User: The target is a bacterial winged helix DNA-binding domain-containing protein: MTERLRTQDDVPVGRLRGFRPRVRSIDSHADPSSPLNLDKLIHERLRLAIVSSLAVQDKLSFNDLKSLLRTTDGNLSVHARKLEDAGYISCTKTFEGRLPRSEYSLTRAGRVALERYLGHMEALITATRTGSPKPEEPKLP

The starting nanobody is: QLQLVESGGGLVQAGGSMRLSCAASRNIGTFEVGWHRQAPGKQRELVAKIFLIFTAYADSVKGRFTISRDNTKNTVYLQMNSLKVEDTAVYYCAALRISTLERYWGQGTQVTVSS

Where do they meet?

Model: On a mostly helical target surface, where a nonpolar patch around Ala55, Val56, Leu114 and Leu118 is bordered by charged Asp58, Arg111, Glu115 and Glu122. The nanobody's CDR2 covers the patch, CDR1 reaches target Glu122, and CDR3 lies along target Arg111 and Glu115. Numbering is sequential along each chain, with no antibody scheme.

Every structure and outcome here comes from a prediction of the interface, and none is measured. Each variant edits the reference, the best binder so far, and is compared with it.

User: What does Glu32Met + Lys49Val do?

Model: The modelled interface deteriorates sharply, and the binder cannot be placed reliably. Binder Glu32 only grazes the target, but Lys49 hydrogen-bonds to the target's Val56 backbone and pairs with its Asp58. Valine's side chain can do neither, which may be the larger cost.

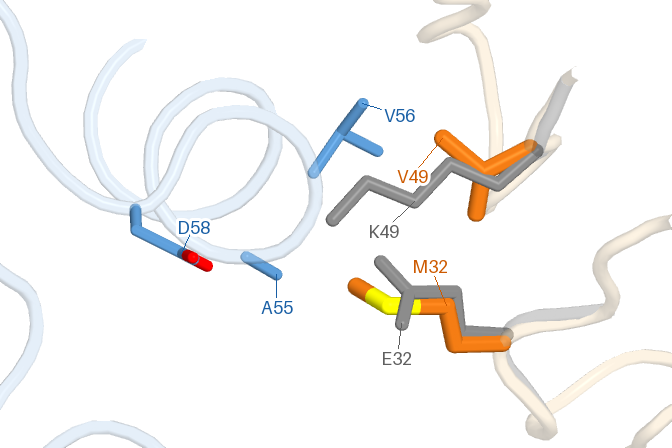
Glu32Met + Lys49Val is overlaid on the reference pose near target Ala55, Val56 and Asp58, with old side chains gray, new ones orange and target residues blue. Throughout, dashed lines are the polar contacts of just the one model drawn; the discussion ignores those that don't recur across predictions.

User: And Phe51Val + Leu101Gly?

Model: It scores below the reference. Binder Phe51 spans target Ser52, Ala55, Val56, Leu114 and Leu118, whereas valine reaches only Val56, and glycine gives up the packing against target Arg111. The binder shifts, and its Lys49 loses its polar contacts.

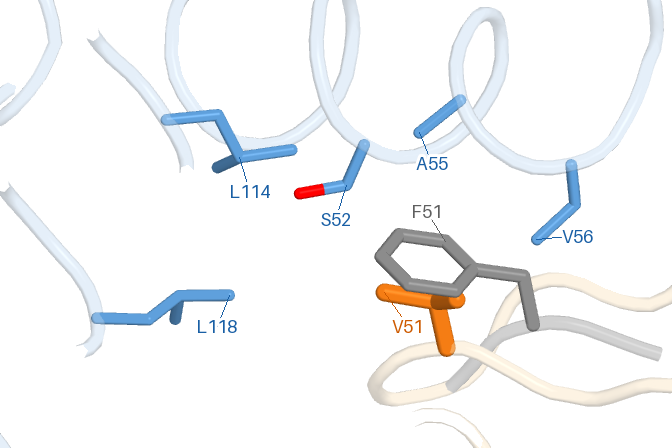
Phe51Val is shown with target Ser52, Ala55, Val56, Leu114 and Leu118.

User: What about Asn27Arg + Ser99Val?

Model: The modelled interaction gets weaker. In CDR1, arginine loses asparagine's hydrogen bond to target Glu122. In CDR3, valine still rests against target Val112 and Glu115 but lacks serine's hydrogen bonds to the glutamate. The binder also moves, parting its Lys49 from target Asp58.

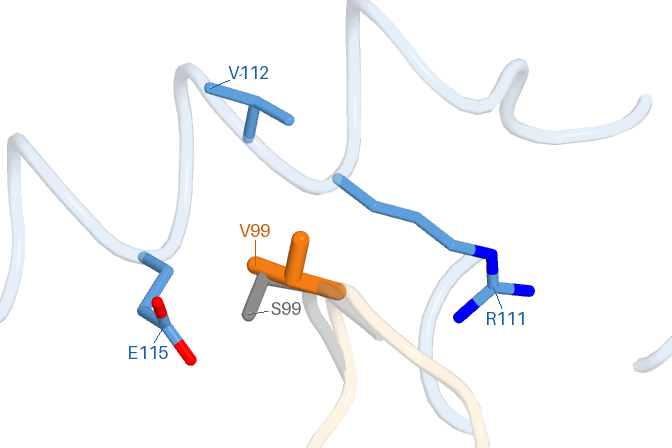
Ser99Val is shown with target Arg111, Val112 and Glu115.

User: Phe51Tyr + Phe54Ala?

Model: This variant scores far below the reference, with no dependable pose. Binder Phe54 normally covers target Ala49, Ser52, Ser53 and Val56. Removing that ring while adding a hydroxyl at the largely nonpolar site of binder position 51 plausibly disrupts CDR2 packing.

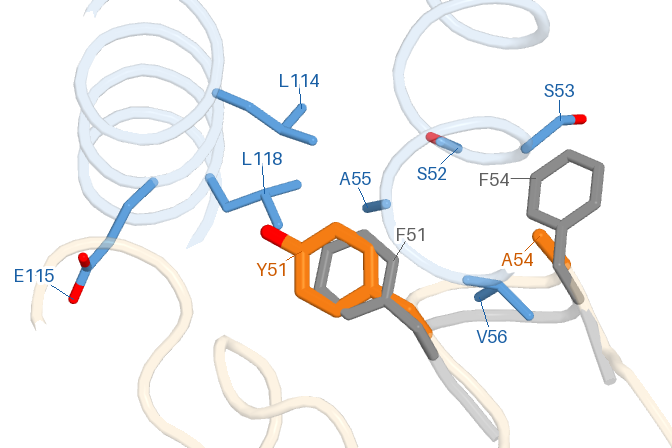
Phe51Tyr + Phe54Ala is shown with target Ser52, Ser53, Val56, Leu114 and Leu118.

User: How does Phe54Tyr + Leu101Gln fare?

Model: The modelled interface deteriorates. Tyrosine keeps most of phenylalanine's contacts but loses target Ala49, while glutamine lies against target Arg111 as leucine does. The contact change points tentatively to the tyrosine.

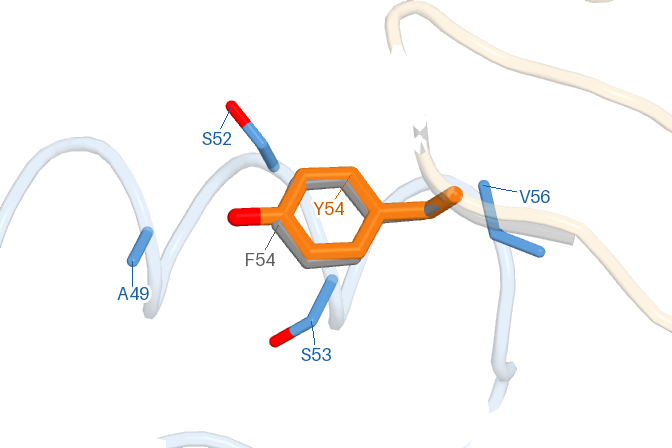
Phe54Tyr is shown with target Ala49, Ser52, Ser53 and Val56.

User: Leu52Tyr + Leu101Trp?

Model: The modelled interaction gets much weaker, and the binder's placement becomes uncertain. The original leucines touch target Leu118 and Arg111, respectively, and bulky rings may not fit one or both spaces.

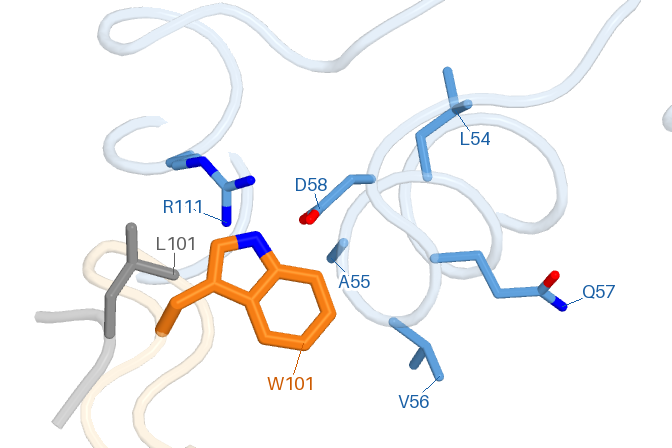
Leu101Trp is shown with target Ala55, Val56, Asp58 and Arg111.

User: And Leu52Phe + Leu101Ile at the same positions?

Model: It scores below the reference. Phenylalanine trades target Leu118 for Leu48, and isoleucine only brushes target Arg108 and Arg111. Both edits stay hydrophobic, so shape seems to matter here.

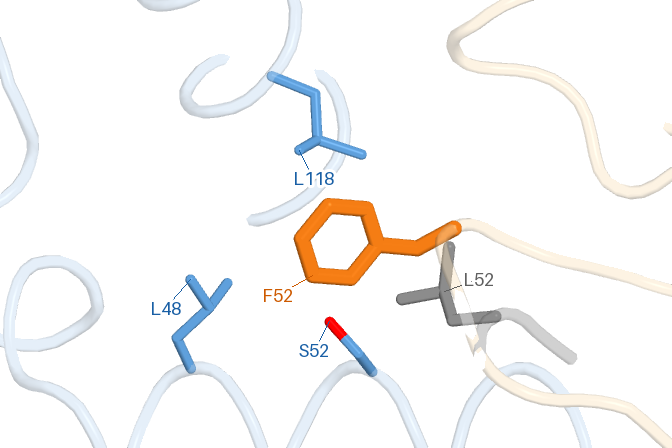
Leu52Phe is shown with target Leu48, Ser52 and Leu118.

User: What does Glu32Arg + Leu101Gln do?

Model: The modelled interface improves greatly, and this variant becomes the reference. Where glutamate hardly reaches the target, the CDR1 arginine hydrogen-bonds to the target's Ala55 backbone, lies against its Val56 and forms a salt bridge with its Asp58. Glutamine keeps the contact with target Arg111. Swapping a negative charge for a positive one near an aspartate probably explains the gain, although the edit is not tested alone.

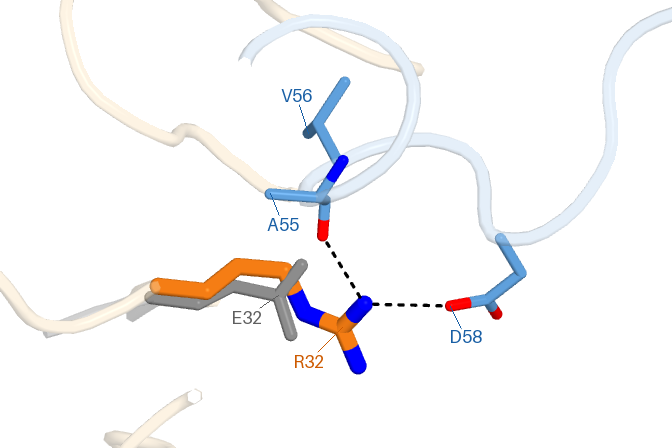
Glu32Arg is shown with target Ala55, Val56 and Asp58.

User: From there, Arg32Ser + Ser99Gly?

Model: The modelled interaction gets weaker. Serine is too short to keep arginine's contacts, and glycine retains only a backbone hydrogen bond to target Glu115. Hydrogen bonds from binder Asn27 to target Glu122 and binder Ile98 to target Arg111 also disappear.

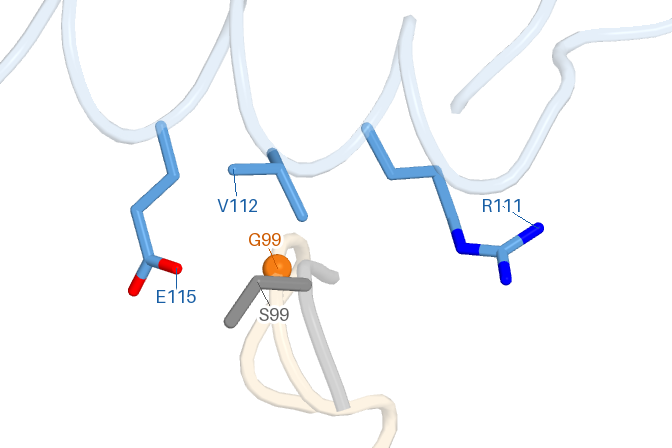
Ser99Gly is shown with target Arg111, Val112 and Glu115.

User: Thr55Met + Ser99Gln?

Model: That scores far below the reference. Binder position 55 only skims target Val56 and Gln57 with either residue. Glutamine, though polar, fails to reproduce serine's hydrogen bonds to target Glu115, suggesting that the donor's reach matters.

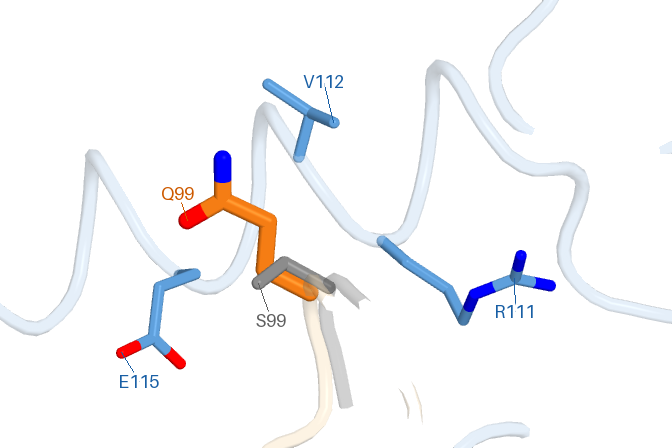
Ser99Gln is shown with target Arg111, Val112 and Glu115.

User: How about Gln101Glu + Arg103Glu?

Model: It scores about level with the reference, which stays. Binder Glu101 adds a salt bridge to target Arg111, while position 103 has no lasting target contact either way. The new charge pair may only repay the cost of shedding water.

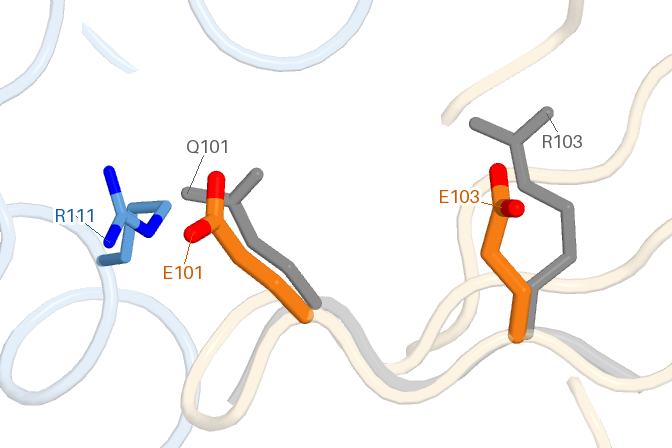
Gln101Glu + Arg103Glu is shown with target Arg111.

User: Thr30Asn + Ser99Phe?

Model: The modelled interface deteriorates badly. Binder position 30 leaves target Leu118 for Glu115. Phenylalanine preserves the packing and backbone hydrogen bond at binder position 99 but has no hydroxyl to offer that glutamate. Either change could contribute.

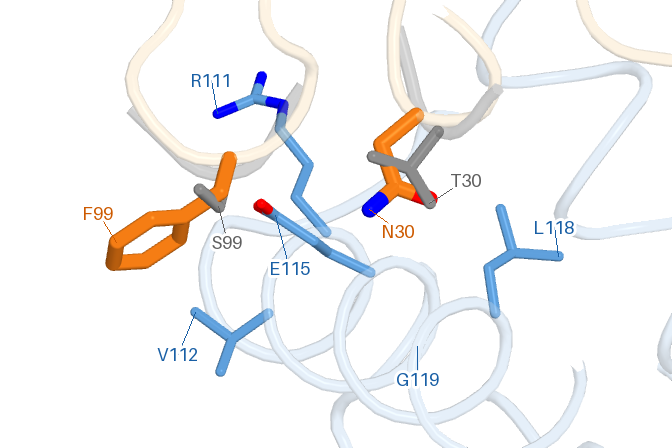
Thr30Asn + Ser99Phe is shown with target Val112, Glu115 and Leu118.

User: And Thr30Val + Ile98Asn?

Model: The modelled interaction gets much weaker. Valine keeps threonine's contact with target Leu118 and adds Glu115. Asparagine hydrogen-bonds to target Arg111 but loses isoleucine's packing against target Leu114 and Glu115, so lost nonpolar contact in CDR3 is the likelier cause.

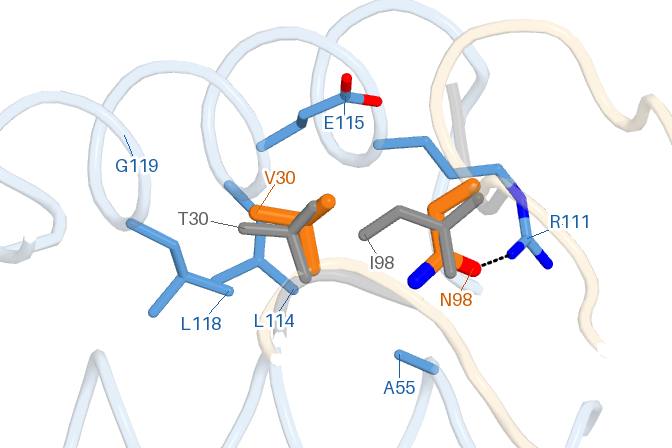
Thr30Val + Ile98Asn is shown with target Arg111, Leu114, Glu115 and Leu118.

User: What happens with Phe54Pro + Ser99Gly?

Model: It scores below the reference. Proline keeps target Ser52, Ser53 and Val56 but misses Ala49 and Leu69, which phenylalanine reaches in this reference. Glycine again holds target Glu115 through its backbone alone, so both loops give up contact.

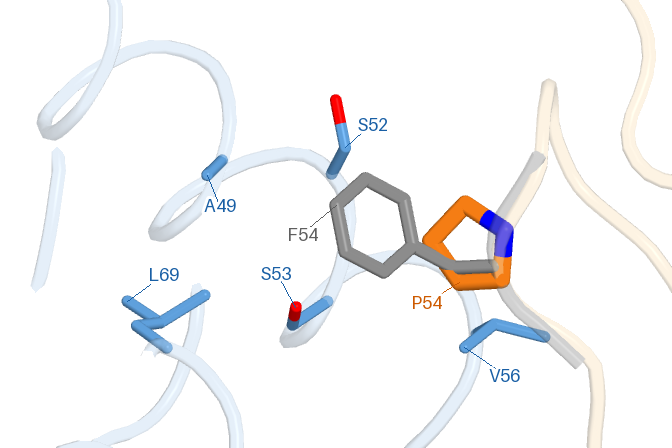
Phe54Pro is shown with target Ala49, Ser52, Ser53, Val56 and Leu69.

User: Arg97Met + Ser99Tyr?

Model: The modelled interface deteriorates severely, leaving no trustworthy pose. Both original residues engage target Glu115. Methionine cannot make arginine's salt bridge, and tyrosine probably carries its hydroxyl too far out to replace serine's.

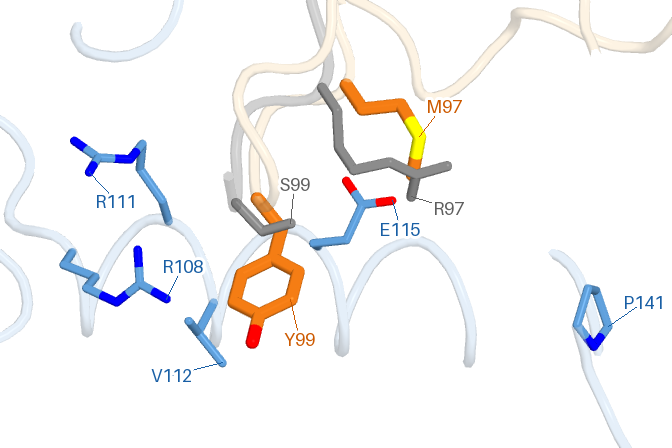
Arg97Met + Ser99Tyr is shown with target Arg108, Arg111, Val112 and Glu115.

User: What about Phe51Val + Ile53Asp?

Model: It scores above the reference and replaces it. Valine touches only target Ala55 and Val56, and binder position 53 makes no consistent contact before or after. Elsewhere, binder Leu52 gains target Leu48, framework Asn71 hydrogen-bonds to target Glu122, and the binder's Ile98 backbone bonds to target Glu115. Meanwhile, binder Phe54 loses target Ser53 and Val56, and binder Arg97 loses its salt bridge.

Phe51Val also appears in an earlier variant that scores lower, so its effect may depend on the partner edit or on binder Arg32 anchoring the site. The contacts do not settle this.

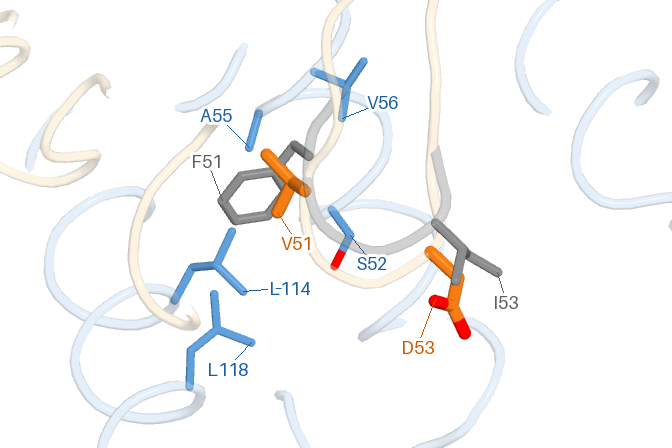
Phe51Val + Ile53Asp is shown with target Ser52, Ala55, Val56, Leu114 and Leu118.

User: And Asn27Ser + Arg97Glu?

Model: The modelled interaction gets weaker. Serine keeps the hydrogen bond to target Glu122, though binder Asn71 loses its own. Binder Arg97 now only grazes target Glu115, but glutamate there brings like charges together, which probably repel.

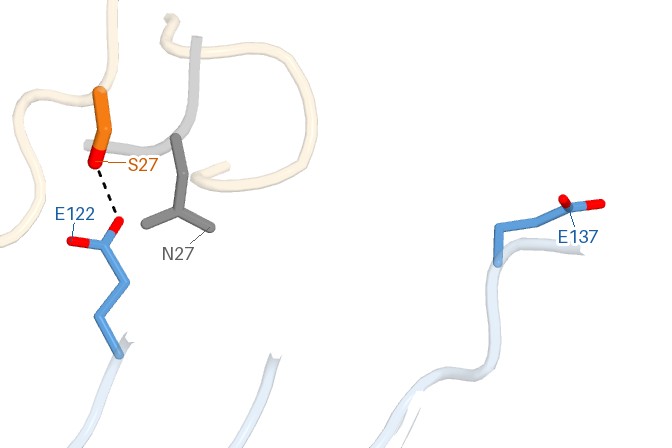
Asn27Ser is shown with target Glu122 and Glu137.

User: Which design is best overall?

Model: The one carrying Glu32Arg + Phe51Val + Ile53Asp + Leu101Gln, which scores far above the start and has a confidently predicted interface: QLQLVESGGGLVQAGGSMRLSCAASRNIGTFRVGWHRQAPGKQRELVAKIVLDFTAYADSVKGRFTISRDNTKNTVYLQMNSLKVEDTAVYYCAALRISTQERYWGQGTQVTVSS

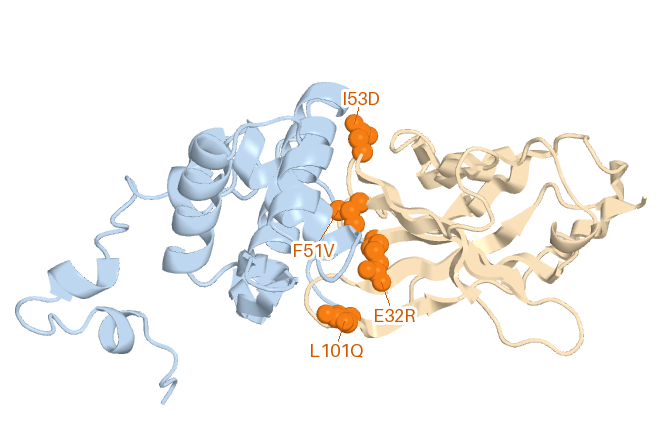
The whole final complex is shown with the target pale blue, the binder pale orange and side chains that differ from the start as orange spheres.

User: What does this target want from a binder?

Model: The edits come in pairs, so single-position preferences are inferences. The predictions favor arginine at binder position 32, facing target Asp58 and the nearby backbone, with binder Lys49 alongside. Over the nonpolar patch they favor the binder's Leu52 and Phe54, with a hydrophobic residue at 51 that can be as small as valine in the final setting.

In CDR3, they favor nonpolar Ile98 and the small hydroxyl of Ser99 facing target Glu115, while glutamine or glutamate at 101 suits target Arg111. Binder Thr30 covers target Leu118, and binder Asn27 and Asn71 donate hydrogen bonds to target Glu122.

On the binder, the predictions argue against replacing Ser99, especially with something large, against aromatic rings at 52 or 101, and against acidic residues at 32 or 97, near the target's own negative charges.